Designing a nanobody against a DUF7660 protein

A helix-borne tryptophan, with a phenylalanine nearby, is the landmark of this site on a DUF7660 domain-containing protein from Enterobacterales. All structures and binding outcomes here are computed predictions, not assay results.

Target sequence: MKDDFHPPIDLTKSPVRNKEDIVKLINFLANDVRESPNEWQNNDLPRYLEAMASWIEDMDGFYKNINRPEPNIDWAGLADILQAAKVYE

Starting nanobody (VHH): QVQLQESGGGLVQPGGSLRLSCAASGFIDDIIEMRWYRQAPGEEREFVAFIILSIGRTNYADSVKGRFTISRDNGKNTLYLQMNSLKPEDTAVYFCVAEHLTSPPSWGQGTQVTVSS

Backbone model:
């Protein structure tokens, strides 16, 4: 009866696993908003930053809802990244 | 090397509903978003909806918001587009698209949706 059995592939698994992947994701996002801004709900810097803050504030609920542990985020490292981006070329 | 196959298109009366499917196969480990686009004859391709795979969050074109729902099959490699309250202006070929972390997007061949009395 089964005509093609393969183990399920988890499409919810993040493809970002290391430093190189997050750089690639950030570059994808920068190009995507440049080329397709109308596909974004938050397509300018103030809106994007406000949405990021709102997500951080609410994200515990997201992980609880999908029964996943919260990620181990180095908040000080994230703060350095966000601040550096104001001035780094 | 992702293959995308759309299905579920057809002829439907105004006010009707259709459910499109997009089956993904091949190397899917680097897909970050799945999207639907559509194109009517003689027009530019138009954004319909996307889903961010890691977090399940979605966005829609204003023209379909409240009528269309993008979703995915839990544990299967299938993307769906539920289209309700269809209008003649929804008539188009609908394309499933995979956005990759490292390579150009993958496109399906499209499925025709025709809304006509």

Numbering runs sequentially along each chain and follows no antibody scheme. At the start, the binder's CDR1 touches the target's Ile9, Leu11, Pro15 and Phe28 and forms salt bridges with its Asp32 and Glu39. CDR2 meets target Trp55 and Phe62, while CDR3 lies along target Asp21, Lys24, Leu25 and Phe28. Each design is made from the best design so far and compared with it, and only improvements are carried forward.

Q: What does I28F+D30E do to binding?

A: Nothing notable; predicted binding holds steady, so neither substitution is kept. In CDR1, Ile28 rests on target Ile9 and Leu11, whereas phenylalanine meets Pro7 and Ile9, apparently an even trade of nonpolar contacts. Either acid at binder position 30 only grazes target Pro15.

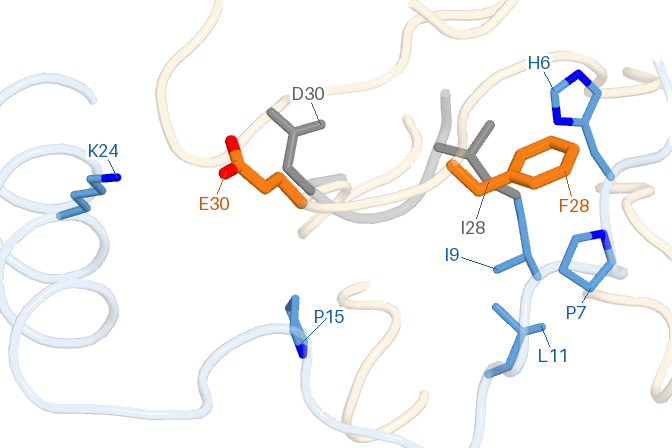
I28F+D30E near target Pro7, Ile9, Leu11 and Pro15, with old side chains gray, new ones orange and target residues blue. In every panel, a dashed line is a polar contact in that particular model; the description keeps to bonds found in a majority of the models.

Q: Is binding worse or better with D29N+I55T?

A: Far worse, by prediction. The variant has no reliable placement on the target. Beforehand, CDR1's Asp29 only brushes target Pro15, while CDR2's Ile55 sits against target Trp55 and Phe62. Putting a smaller, polar threonine beside those rings is the likelier cause.

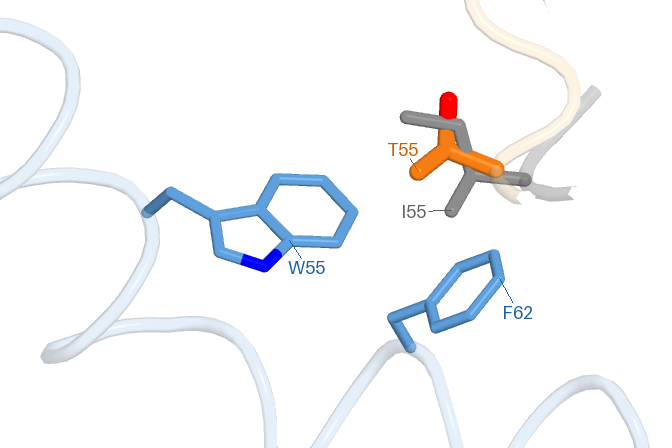
I55T overlaid on the earlier pose, beside target Trp55 and Phe62.

Q: What happens to binding in the I32D+N59F variant?

A: It is predicted to fall sharply, with no dependable pose. Aspartate brings a charge to where CDR1's Ile32 touches the target's nonpolar Pro15 and Phe28. Phenylalanine's side chain cannot replace the hydrogen bond from CDR2's Asn59 to the backbone of target Glu39. Either change could be responsible.

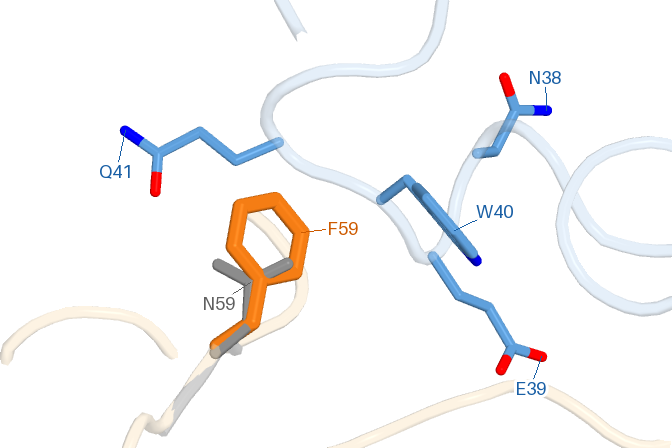
N59F overlaid on the earlier pose, near target Glu39, Trp40 and Gln41.

Q: What does I55F+H100M do to binding?

A: It greatly weakens predicted binding. The pose shifts, and binder Phe55 keeps isoleucine's contact with target Phe62 but loses Trp55, suggesting that a rigid ring fits poorly. In CDR3, Met100 gives up histidine's faint contact with target Phe28, which may also matter.

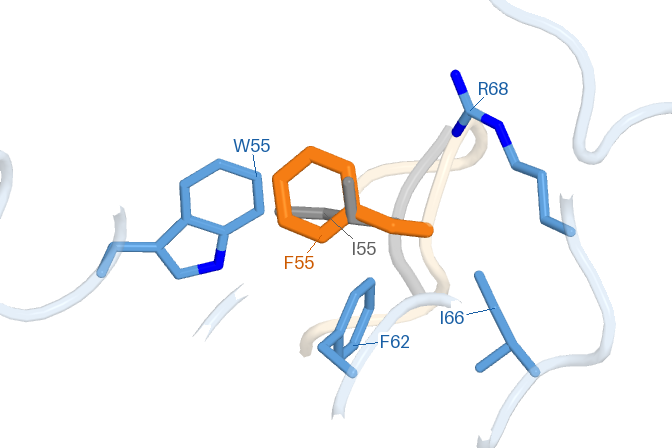
I55F with target Trp55, Phe62, Ile66 and Arg68.

Q: Is binding worse or better with I55V+L101R?

A: Far worse in the prediction, which yields no trustworthy pose. Valine offers less surface than isoleucine to target Trp55 and Phe62. CDR3's Leu101 lies against target Asp21, Lys24 and Leu25, where arginine might spoil the packing or be repelled by the lysine.

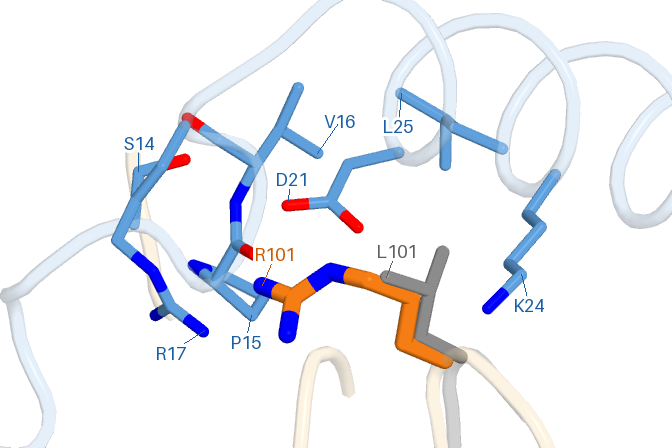
L101R overlaid on the earlier pose, near target Asp21, Lys24 and Leu25.

Q: What happens to binding in the D29S+L53W variant?

A: It is expected to stay put. CDR2's Leu53 hardly reaches target Leu11, while tryptophan leans on target Ile9, and in the shifted pose framework Arg72 meets Leu11. These added contacts bring no evident benefit. Binder Ser29, like aspartate, only skims target Pro15.

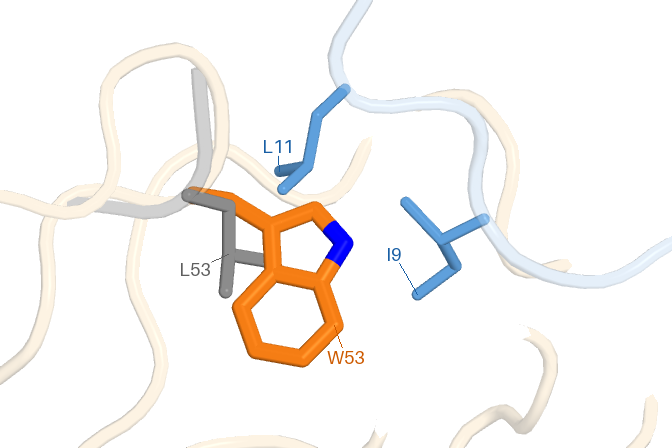
L53W beside target Ile9 and Leu11.

Q: What does E33L+I55W do to binding?

A: It weakens predicted binding severely and leaves the pose uncertain. Replacing CDR1's Glu33 removes a negative charge close to target Asp32, which looks helpful in principle. However, tryptophan may be too bulky for the place binder Ile55 occupies against target Trp55 and Phe62.

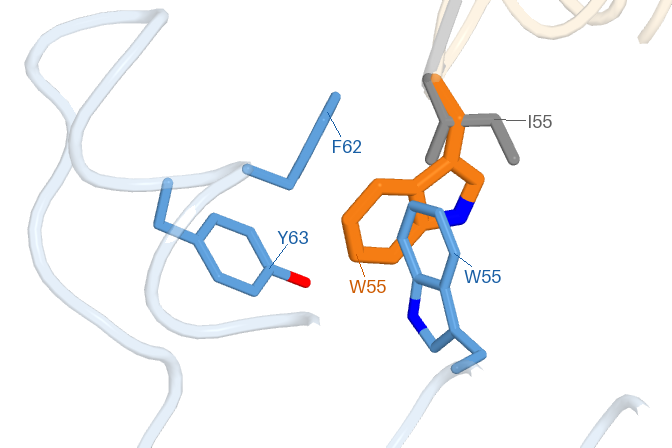
I55W overlaid on the earlier pose, with target Trp55, Phe62 and Tyr63.

Q: Is binding worse or better with I55L+T102D?

A: Better, as computed, and this becomes the best design so far. Leucine, the same size as isoleucine but differently branched, keeps contact with target Trp55 and Phe62 as the pose shifts. CDR3's Asp102 retains threonine's packing against target Lys24 and adds a salt bridge to it. That charge pair plausibly helps, though either substitution could contribute.

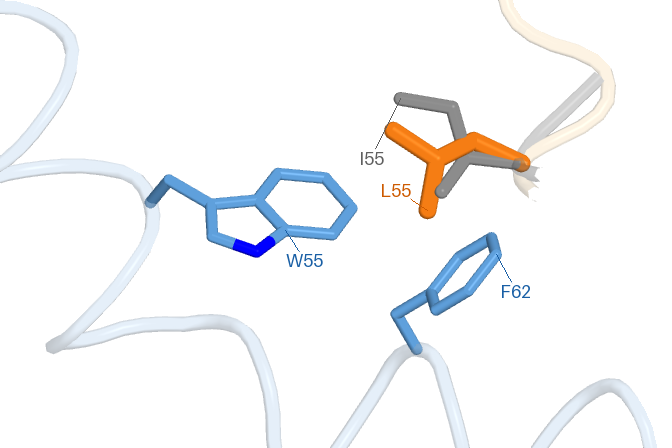
I55L beside target Trp55 and Phe62.

Q: What happens to binding in the I32L+S54Y variant?

A: It is predicted to go up, and both substitutions are kept. CDR2's Ser54 offers only a backbone hydrogen bond to target Arg68. Tyrosine preserves that bond and lays its broad side chain against Arg68 and the target loop from Leu11 to Ser14. Binder Leu32 adds target Leu25 to the existing Pro15 and Phe28 contacts. As the pose shifts, binder Ile28 gains target Ile9 and binder Leu55 loses target Trp55, a loss the wider packing seems to outweigh.

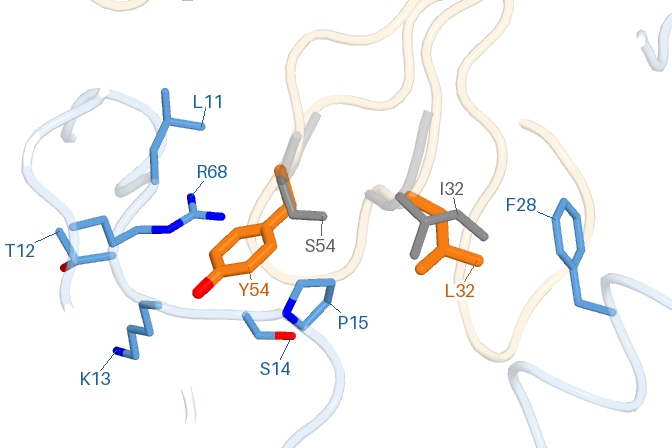
I32L+S54Y with target Leu11 through Pro15, Phe28 and Arg68.

Q: What does L32V+Y54E do to binding?

A: It greatly weakens modelled binding. The binder's shorter Val32 keeps target Phe28 but loses Pro15 and Leu25. Binder Glu54 forms a salt bridge with target Arg68 and a hydrogen bond to Ser14's backbone, yet gives up packing from Leu11 to Lys13. Framework Asn77 also loses target Pro8 and Ile9. New contacts here and elsewhere apparently cannot make up the difference.

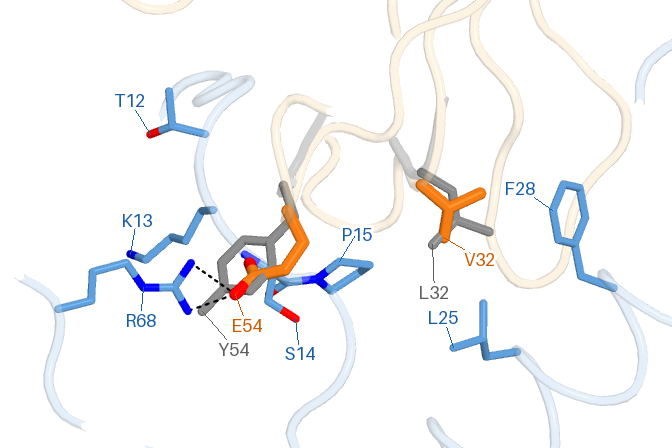
L32V+Y54E with target Thr12 through Pro15, Leu25, Phe28 and Arg68.

Q: Is binding worse or better with R35S+L53V?

A: Worse, by prediction. CDR1's Arg35 forms salt bridges with target Asp32 and Glu39, and the short, neutral serine makes no lasting contact. Binder position 53 stays at the fringe of target Ile9 and Leu11, so the lost bridges are the likelier cause. Framework Tyr37 and Arg72 lose packing too.

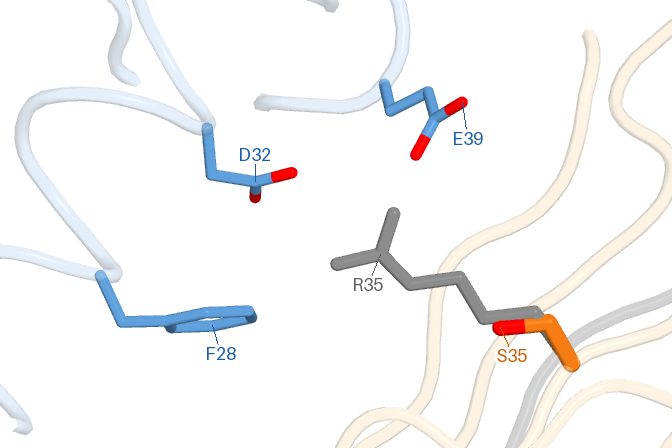
R35S near target Phe28, Asp32 and Glu39.

Q: What happens to binding in the R57L+P105S variant?

A: It is expected to go up, and both substitutions are carried forward. CDR2's Arg57 only brushes target Trp55 and Phe62, whereas leucine settles against Trp55, which binder Leu55 no longer covers. This nonpolar contact probably explains the gain. CDR3's position 105 has no stable target contact either way, though an indirect effect is possible.

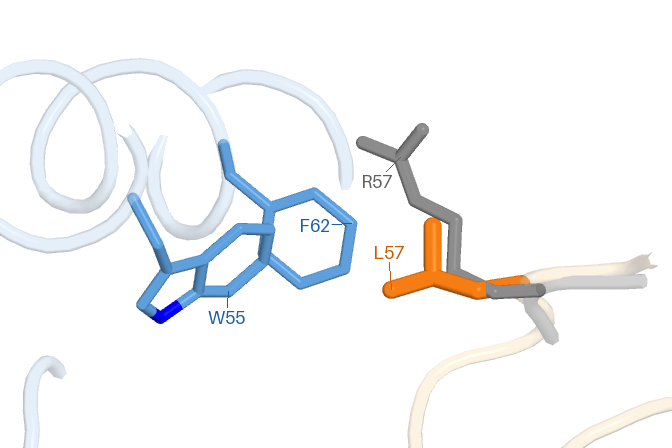
R57L beside target Trp55 and Phe62.

Q: What does I28W+D102E do to binding?

A: Nothing notable; computed binding holds steady. Binder Trp28 keeps isoleucine's contact with target Ile9 but loses Pro8. Binder Glu102 reproduces aspartate's packing and salt bridge with target Lys24, suggesting that charge matters more than length there. Neither is kept.

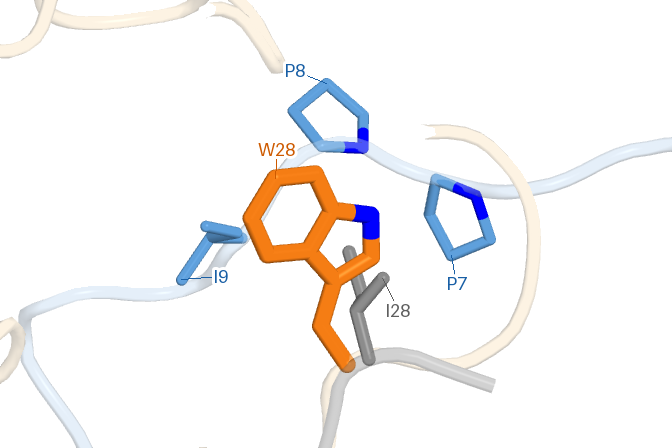
I28W near target Pro7, Pro8 and Ile9.

Q: Is binding worse or better with D29G+Y54G?

A: Worse, as modelled. Binder Gly54 makes backbone hydrogen bonds to target Thr12 and Arg68, but has no side chain to replace tyrosine's packing along the target loop. Neighboring binder leucines gain contacts without rescuing the design. Binder position 29 still only grazes target Pro15, so the missing ring is the probable cause.

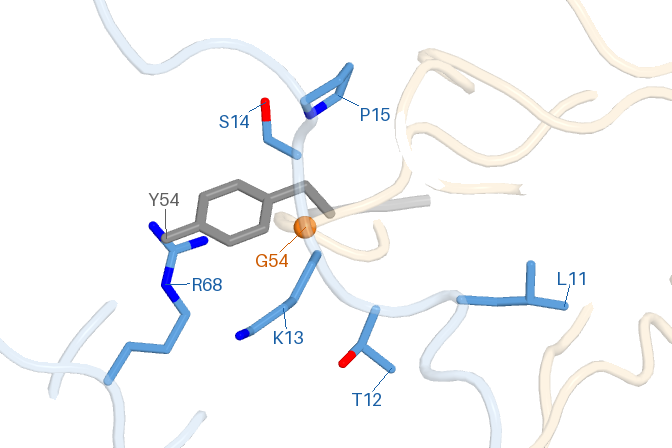
Y54G with target Leu11 through Pro15 and Arg68.

Q: What happens to binding in the R35Y+Y54P variant?

A: It is predicted to drop steeply. Binder Tyr35 scarcely reaches target Asp32 and Glu39, and arginine's salt bridges vanish. Binder Pro54, which has no backbone NH, loses the hydrogen bond to target Arg68, along with packing against Leu11 and Pro15. The pose shifts, and both substitutions may contribute to the decline.

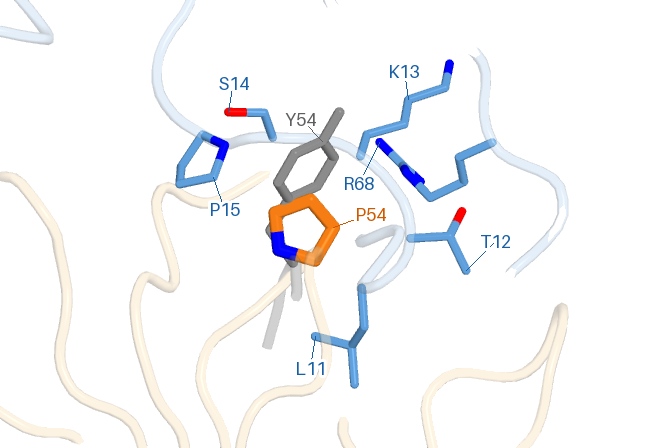
Y54P with target Leu11 through Pro15 and Arg68.

Q: What does L53I+H100T do to binding?

A: Little; predicted binding holds steady. Binder Ile53 firms up leucine's marginal contact with target Ile9, while binder Thr100 loses histidine's light touch on target Phe28. Binder Asp30 gains a salt bridge with target Arg17, and binder Glu33 meets Phe28. The contacts do not explain why no improvement follows.

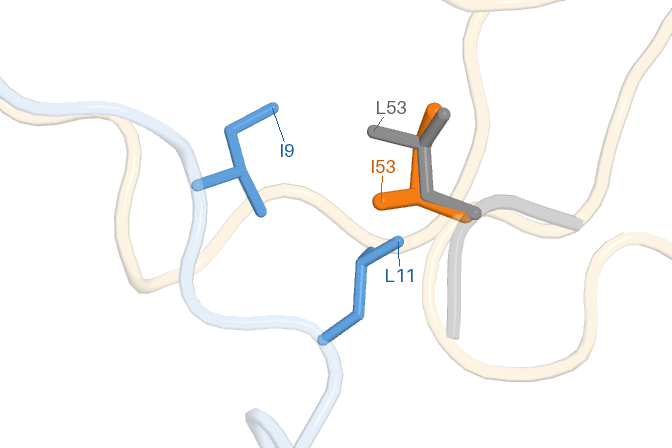
L53I beside target Ile9 and Leu11.

Q: Is binding worse or better with F27K+L101I?

A: Neither; it is predicted to be about the same, and the pair is not kept. CDR1's Lys27 loses phenylalanine's contact with target His6, which seems dispensable. Binder Ile101, similarly sized and nonpolar, covers target Asp21, Lys24 and Leu25 as leucine does.

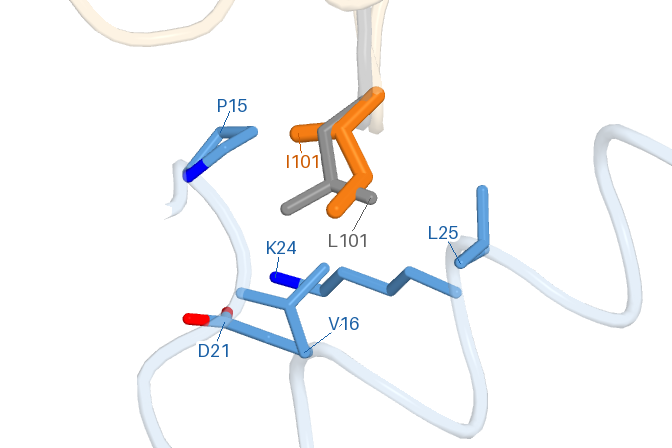
L101I near target Asp21, Lys24 and Leu25.

The best design overall carries I32L+S54Y+I55L+R57L+T102D+P105S. It is predicted to bind far better than the start, with a confidently modelled interface.

Final sequence: QVQLQESGGGLVQPGGSLRLSCAASGFIDDILEMRWYRQAPGEEREFVAFIILYLGLTNYADSVKGRFTISRDNGKNTLYLQMNSLKPEDTAVYFCVAEHLDSPSSWGQGTQVTVSS

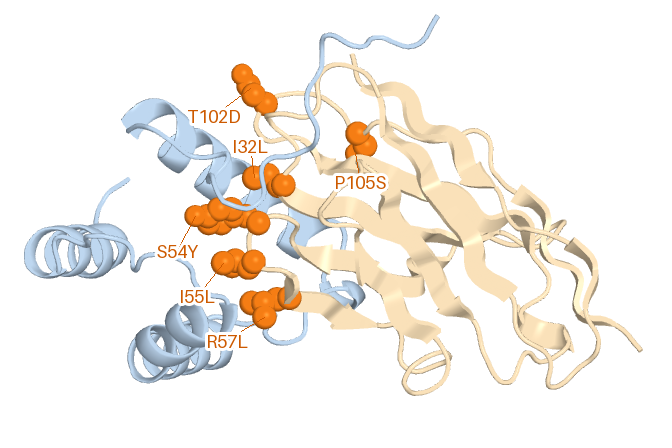
The final complex, with the target pale blue, the binder pale orange and side chains that differ from the start as orange spheres.

What this target wants must be inferred, because every substitution is tested alongside another. The predictions favor medium-sized nonpolar side chains against its helices: leucine at binder position 32 for target Leu25, Phe28 and nearby Pro15, leucines at 55 and 57 for target Phe62 and Trp55, and leucine or isoleucine at 101 for target Asp21, Lys24 and Leu25. At binder position 54 they favor tyrosine, which covers the target loop from Leu11 to Pro15 while keeping a backbone hydrogen bond to Arg68.

They also favor complementary charges: binder Arg35 for target Asp32 and Glu39, and either acid at binder position 102 for target Lys24. Binder Tyr37 and Asn59 add hydrogen bonds to target Glu39. Binder positions 27, 28, 30 and 53 appear more forgiving.

The predictions disfavor designs that replace binder Arg35, put aspartate or valine at 32, exchange Tyr54 for glutamate, glycine or proline, or make position 55 smaller or aromatic. Phenylalanine at binder position 59 and arginine at 101 are also suspect, though their partner substitutions may account for those losses.